# Mutations in a nanobody designed against a Methanocorpusculum adenylyltransferase

The binder covered a surface made of an acidic stretch of helix and two loops on a protein adenylyltransferase from Methanocorpusculum sp. One loop presented a proline and a leucine near an aspartate, and the other a glutamate followed by two arginines.

Target sequence: MRDHVLSLLAEHIQEIRTRFGIDTLQLFGSVSRGEDTPLSDIDLLYTFQPGALSLEHVAGLEDYLEDLFERRVDLVSRKWINPYFRDTVLREAISV

Starting nanobody (VHH, 112 residues): EVQLVESGGGLVQAGGSLRLSCVASGIIDDKYLMAWYRQPPGNERDWVATIFRRRIEYADSVKGRFTVSRDNAKNTLYLQMNSLEPEDTATYYCWDKNRKIWGQGTLVTVSS

The predicted pose of the binder on its target:
Amino acid sequence: MRDHVLSLLAEHIQEIRTRFGIDTLQLFGSVSRGEDTPLSDIDLLYTFQPGALSLEHVAGLEDYLEDLFERRVDLVSRKWINPYFRDTVLREAISV
Amino acid sequence: EVQLVESGGGLVQAGGSLRLSCVASGIIDDKYLMAWYRQPPGNERDWVATIFRRRIEYADSVKGRFTVSRDNAKNTLYLQMNSLEPEDTATYYCWDKNRKIWGQGTLVTVSS
């Protein structure tokens, strides 16, 4: 699943950046590790372009990606990663 | 607070069919990942099937015999169970992954 997710993200990344104000996007979690199951979410880290912070952009991106992947997507702000998990998440993250 | 209520369980002969329902007190449209689980007597809950948007996945043990469907207007999830086997005997649970809530379960007993 990892390579499929990364390929689709790369194909759509310019639209994601333009439409939702996203600067960077990274894959992490069970899919990035190749440990995903039928129940697994697709876990993504994001940052906003300067001045583009918006809850509407995050909600819109989530819906867009869930339609694209037909899987639940969990969007996490890179700036607000839970400190308990920060090192693990950043170590396994794969840039799009 | 949303609640899930399963129904449609009962006693059925091997080879028979049952249709289970899971009625939600709130919206469970295509934005919600819903699943069926089952707990055989004296065992752990096992995953049976998942539905999210157009994606439906089944455990290998039920593939081809069970079918999940959803009626958004009624906030209801269904599990059609065909060609039932005694090994399908279990309490069946509906699960909403988004809200992390379970139903109370409905017992299915398949006699040989």

Residues were numbered sequentially along each chain, not by an antibody scheme. On the target, D63, E66 and D67 lay in the helix, while P38 to D41 and E70 to R72 lay in the loops. Every statement about binding rested on assessing interfaces in predicted structures, so both structures and outcomes were computed, not measured. Each variant was made from and compared with the best design so far, called the reference.

## 1. R53V

In the binder's CDR2, R53 formed salt bridges with target D63 and E66, hydrogen-bonded to the E66 backbone and rested against E66 and D67. Weaker binding was computed for R53V, and the starting design remained the reference. The variant could not be placed reliably on the target, possibly because in this background nothing replaced the positive charge facing the acidic helix.

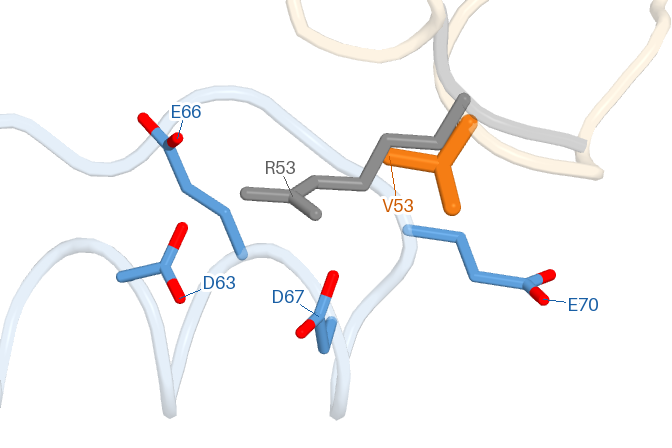
R53V is shown with the old side chain in gray, the new one in orange and target D63, E66, D67 and E70 in blue. Dashes in these pictures mark polar contacts in a single prediction; the text follows the consensus of the predictions, so the two can differ.

## 2. K31F+F52D

Binder K31 in CDR1 only grazed target D63, whereas F52 in CDR2 lay against E66, E70, R71 and R72. With both mutations introduced, binding was predicted to weaken greatly, and neither was kept. No dependable binding mode emerged. Exchanging an aromatic ring for a carboxylate near two glutamates was a plausible cause, although this variant did not separate the two mutations.

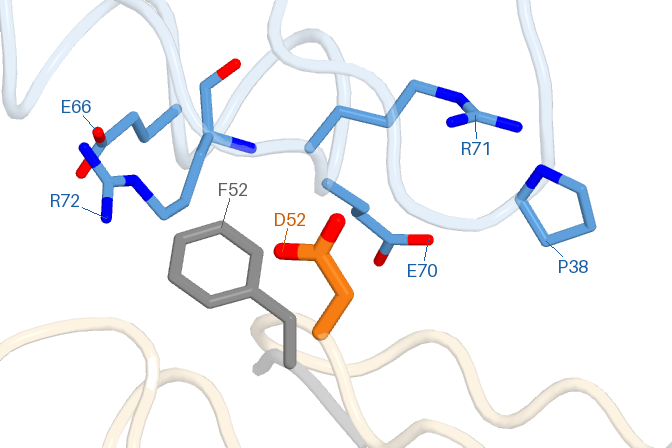
F52D is overlaid on the reference pose, with target P38, E66, E70, R71 and R72.

## 3. F52V

Here binder F52 alone was replaced, putting a small hydrophobic residue where the ring had met target E66 and E70 to R72. Prediction marked F52V as probably a much worse binder, and it was dropped. Its position on the target was uncertain, which suggested that hydrophobicity without the ring's breadth was insufficient.

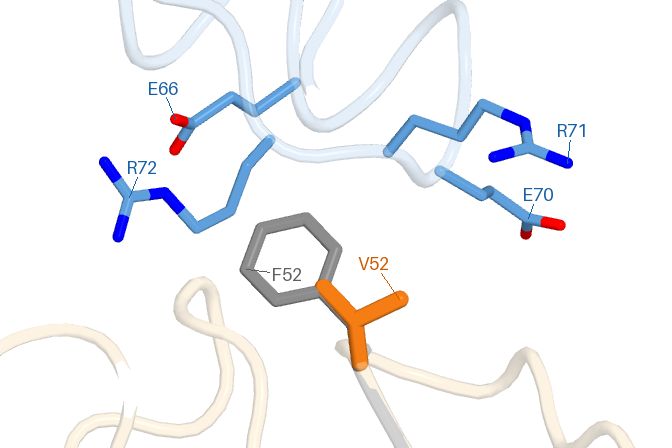
F52V is overlaid on the reference pose, with target E66, E70, R71 and R72.

## 4. D30N+M34L

Neither D30 nor M34, both in the binder's CDR1, touched the target consistently. Tighter binding was computed for D30N+M34L, which became the reference. N30 and L34 made no lasting contact either, so the contacts did not explain the gain. Removing a negative charge from a binder facing an acidic surface, or altering how CDR1 settled, might have helped, but neither mutation could be credited alone.

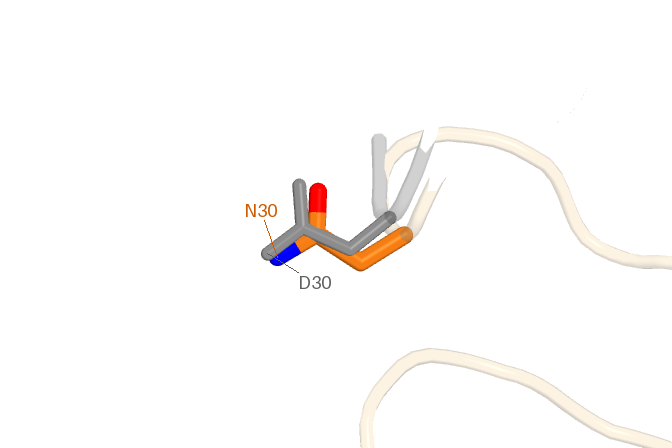
D30N is shown with no target residue near enough to be drawn.

## 5. R53V

This mutation was tried again, now alongside N30 and L34. In this reference, binder R53 formed salt bridges with target D63, E66 and D67 and hydrogen-bonded to the E66 backbone. With valine introduced, binding was predicted to improve greatly, and the variant became the reference.

V53 rested against target E70. Binder K31 gained a hydrogen bond to the D63 backbone, contact with E66 and a salt bridge with D67. The lysine appeared to take over the acidic helix from the arginine, an exchange that the CDR1 mutations may have enabled. The same mutation thus had opposite predicted effects in two backgrounds.

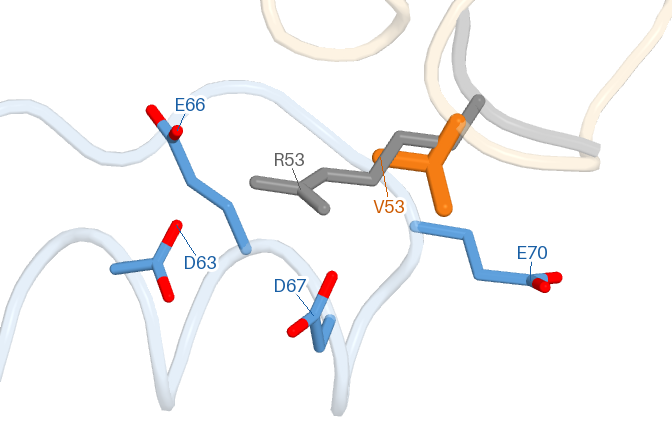
R53V is shown with target D63, E66, D67 and E70.

## 6. R55D

Binder R55 in CDR2 hydrogen-bonded to the backbones of target P38 and E70 and lay against R71, despite their like charges. R55D was predicted to be a much worse binder and was discarded. No clear arrangement of the complex was found. Aspartate could in principle complement R71, but its short side chain cannot donate the hydrogen bonds that probably tied the binder to both loops.

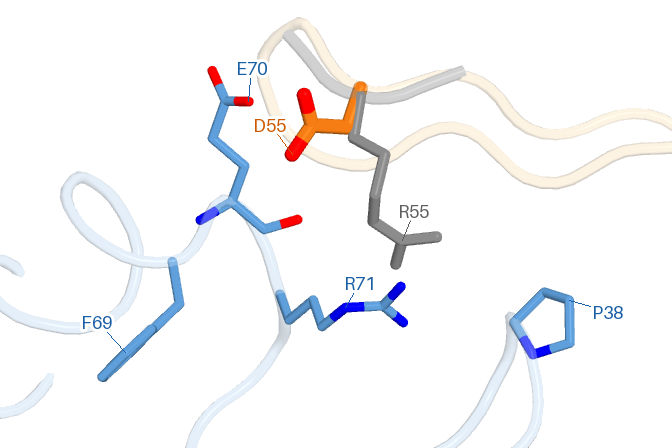
R55D is overlaid on the reference pose, with target P38, F69, E70 and R71.

## 7. K97I

In the binder's CDR3, K97 formed a salt bridge with target D41 and a hydrogen bond to the L39 backbone. Much weaker binding was computed for K97I, so lysine stayed. The variant lacked a well-defined placement, probably because both interactions required an amino group that isoleucine does not have.

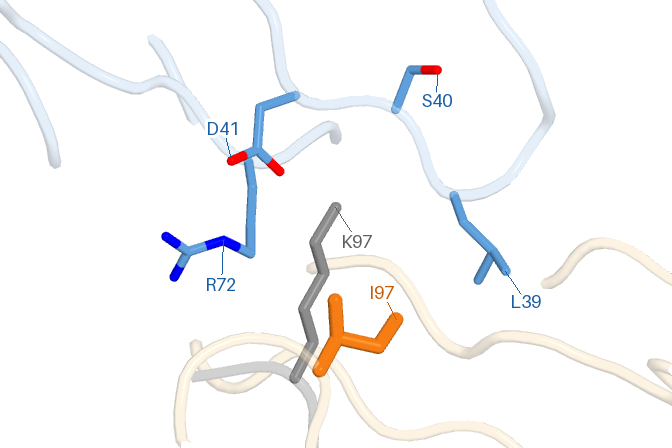
K97I is overlaid on the reference pose, with target L39, S40, D41 and R72.

## 8. L33Y+K97N

Binder L33 in CDR1 touched target R72, while K97 engaged L39 and D41. When both were mutated, binding was predicted to fall sharply, and the reference stood. The new contacts could not be assigned with confidence. Asparagine, short and neutral, could not preserve the salt bridge, and tyrosine may have crowded R72, but their separate effects were unknown.

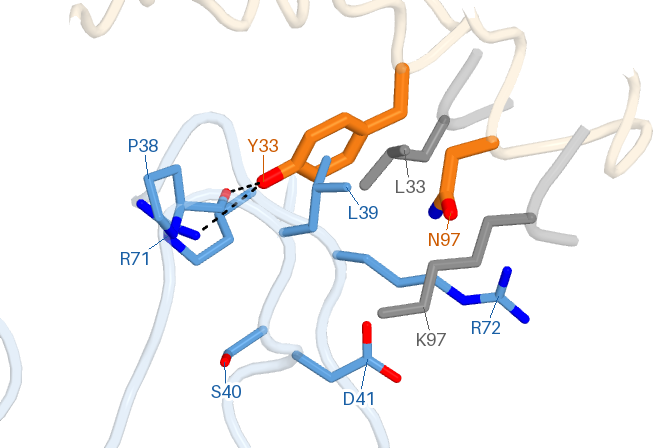
L33Y+K97N is shown with target P38, L39, S40, D41, R71 and R72.

## 9. F52H

Histidine put a different aromatic ring where binder F52 contacted target E66 and E70 to R72. The prediction pointed to a much poorer binder, and F52 was retained. The complex was not modelled reliably. A smaller, more polar ring apparently could not reproduce phenylalanine's fit against these long side chains.

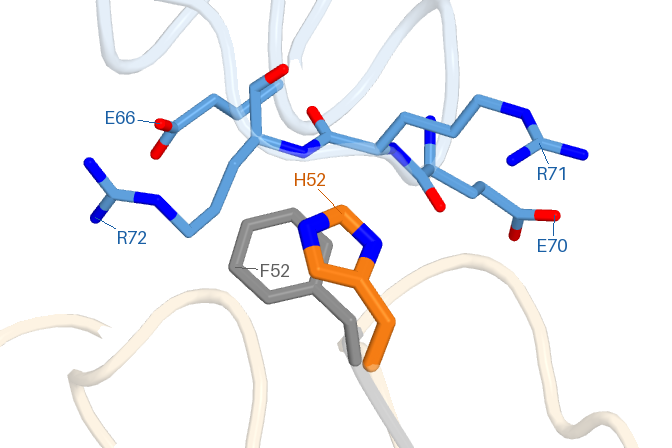
F52H is overlaid on the reference pose, with target E66, E70, R71 and R72.

## 10. V53P

Binder V53 sat in CDR2 against target E70. Computed binding was far weaker for V53P, which was set aside. No convincing placement was obtained. Proline restricts the backbone and removes its amide hydrogen, so it may have distorted the loop that also carried F52 and R55.

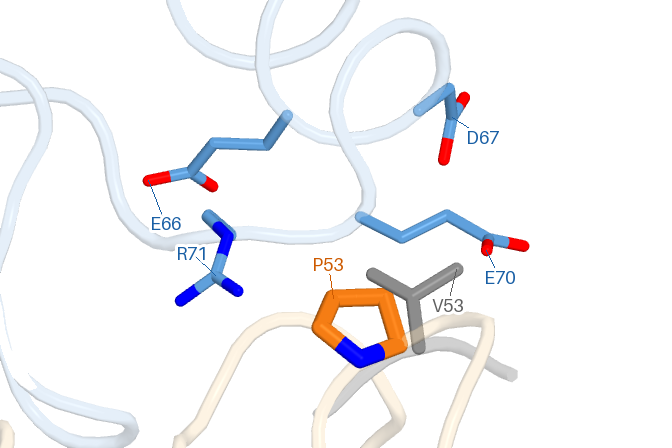
V53P is overlaid on the reference pose, with target E66, D67, E70 and R71.

## 11. N98S

Binder N98 in CDR3 lay against target R72 and hydrogen-bonded to it. With serine introduced, binding was predicted to weaken greatly, and N98 was kept. The variant's contacts remained unresolved. Serine can also form hydrogen bonds, but it may have been too short to meet R72 in the same way.

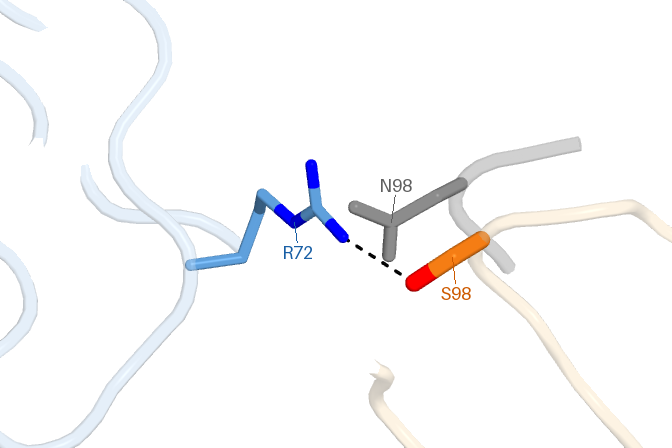
N98S is shown with target R72.

## 12. K31D

In the reference, binder K31 formed salt bridges with target D63 and D67, hydrogen-bonded to the D63 backbone and touched E66. K31D was modelled as probably a much worse binder and was not carried forward. It had no trustworthy position on the target, consistent with repulsion between the new carboxylate and the acidic helix.

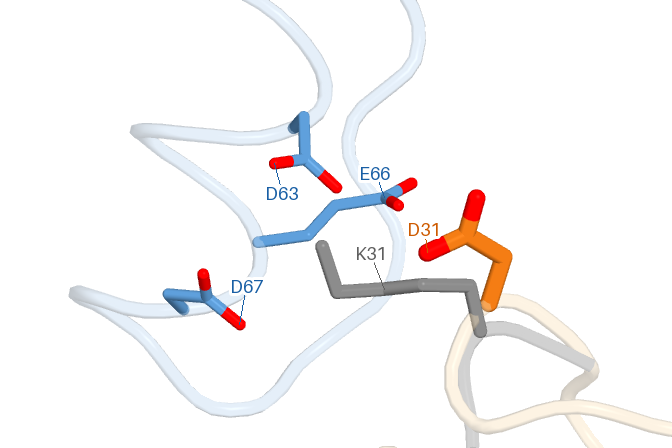
K31D is overlaid on the reference pose, with target D63, E66 and D67.

## 13. N98E

This mutation placed a negative charge where binder N98 touched and hydrogen-bonded to target R72. Much weaker binding was computed, leaving the reference unchanged. The structure was too uncertain to show whether glutamate paired with the arginine. Together with N98S, the result suggested that asparagine's length and neutral amide mattered more than an opposite charge.

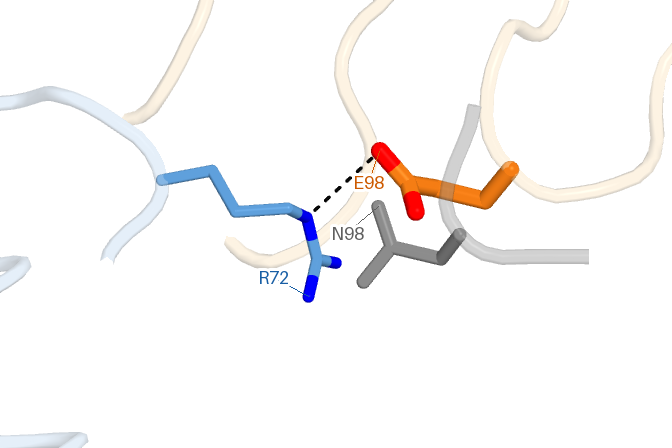
N98E is shown with target R72.

## 14. R55K

Lysine preserved the charge of binder R55, which spanned the backbones of target P38 and E70 and leaned on R71. With this exchange, predicted binding dropped steeply, and arginine stayed. No reliable complex was obtained. Charge alone was apparently insufficient, probably because lysine lacks the flat guanidinium group that donates hydrogen bonds from several nitrogens.

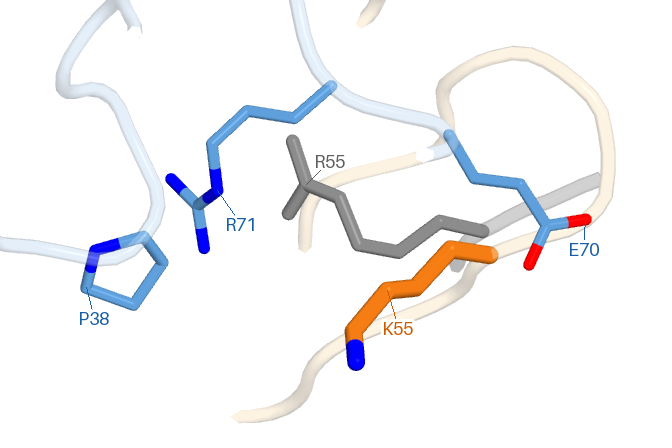
R55K is shown with target P38, E70 and R71.

## 15. F52K

A flexible, positive side chain replaced binder F52 amid target E66, E70, R71 and R72. F52K was predicted to be a far worse binder and was dropped. Its binding mode was undetermined. Any attraction to the glutamates was presumably outweighed by loss of the ring and proximity to the arginines.

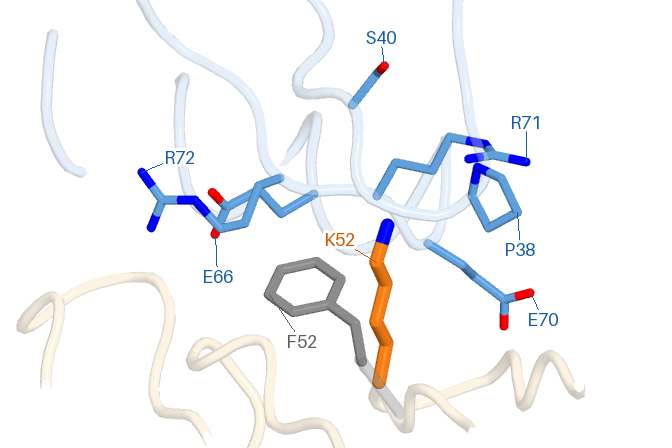
F52K is overlaid on the reference pose, with target P38, S40, E66, E70, R71 and R72.

## 16. T50V

Binder T50 in CDR2 rested against target L39. Tighter binding was computed for T50V, which became the reference. V50 contacted the same leucine. Valine has nearly the shape of threonine, with a methyl in place of the hydroxyl, and so probably offered a better match to this nonpolar partner.

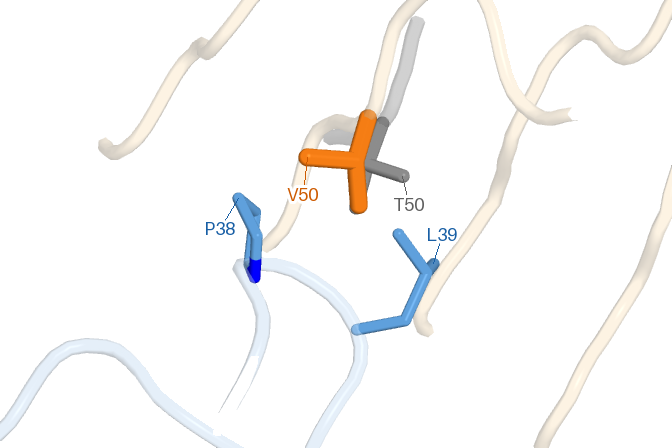
T50V is shown with target P38 and L39.

## 17. R55S

Binder R55 still hydrogen-bonded to the backbones of target P38 and E70, close to R71. When serine was introduced, binding was predicted to weaken greatly, and the mutation was discarded. The variant could not be positioned with confidence. As with aspartate, relieving the like-charge contact apparently did not compensate for losing arginine's reach to both loops.

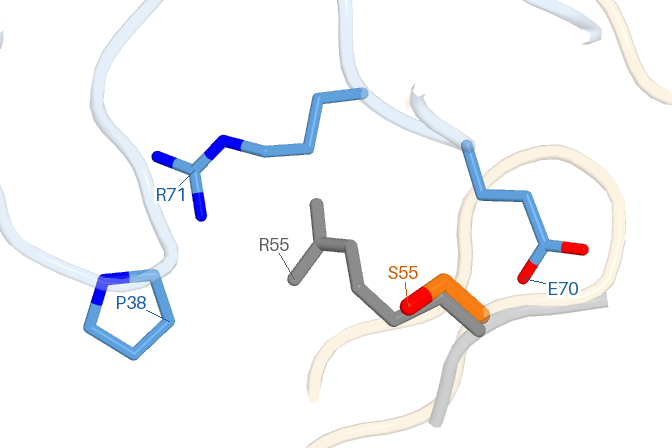
R55S is shown with target P38, E70 and R71.

## 18. V53D

Aspartate replaced binder V53, which touched target E70. The prediction indicated a much worse binder, so valine was retained. No dependable contacts emerged, but a carboxylate here would probably have been repelled by E70 and the nearby acidic helix.

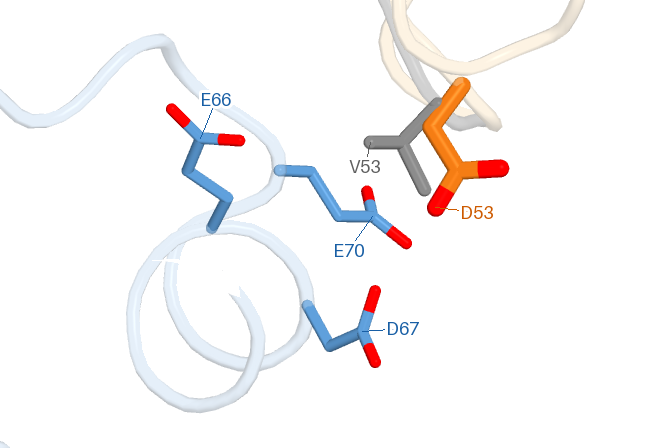
V53D is shown with target E66, D67 and E70.

## The resulting design

The best design carried D30N+M34L+T50V+R53V. It was predicted to bind far better than the starting nanobody, and its interface was modelled with confidence.

Final sequence: EVQLVESGGGLVQAGGSLRLSCVASGIIDNKYLLAWYRQPPGNERDWVAVIFVRRIEYADSVKGRFTVSRDNAKNTLYLQMNSLEPEDTATYYCWDKNRKIWGQGTLVTVSS

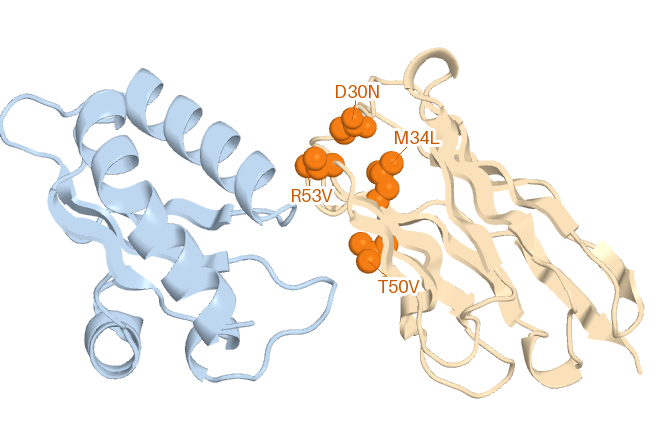
The whole final complex is shown with the target in pale blue, the binder in pale orange and the side chains that differ from the start as orange spheres.

## What the predictions favored

At the target's acidic helix, the predictions favored a positive partner, best supplied by binder K31 with a small, nonpolar valine at position 53. That valine was favored only once N30 and L34 were present, although neither steadily touched the target.

Across the loops, they favored a broad hydrophobic ring at binder position 52, arginine at 55 to link the P38 and E70 backbones, lysine at 97 to pair with D41, and asparagine at 98 against R72. Target L39 was better matched by valine than by threonine at position 50. The interface also included binder W47 against P38 and L39, R54 paired with E70, and E57 paired with R71, none of which was mutated. Binder L33, against R72, was never changed alone.

The predictions argued against acidic residues at binder positions 31, 53, 55 and 98, proline at 53, smaller or charged residues at 52, and loss of the charge at 97. Even the seemingly conservative F52H, R55K and N98S were strongly disfavored, suggesting that this charged surface called for matching shape and hydrogen-bond geometry as well as complementary charge.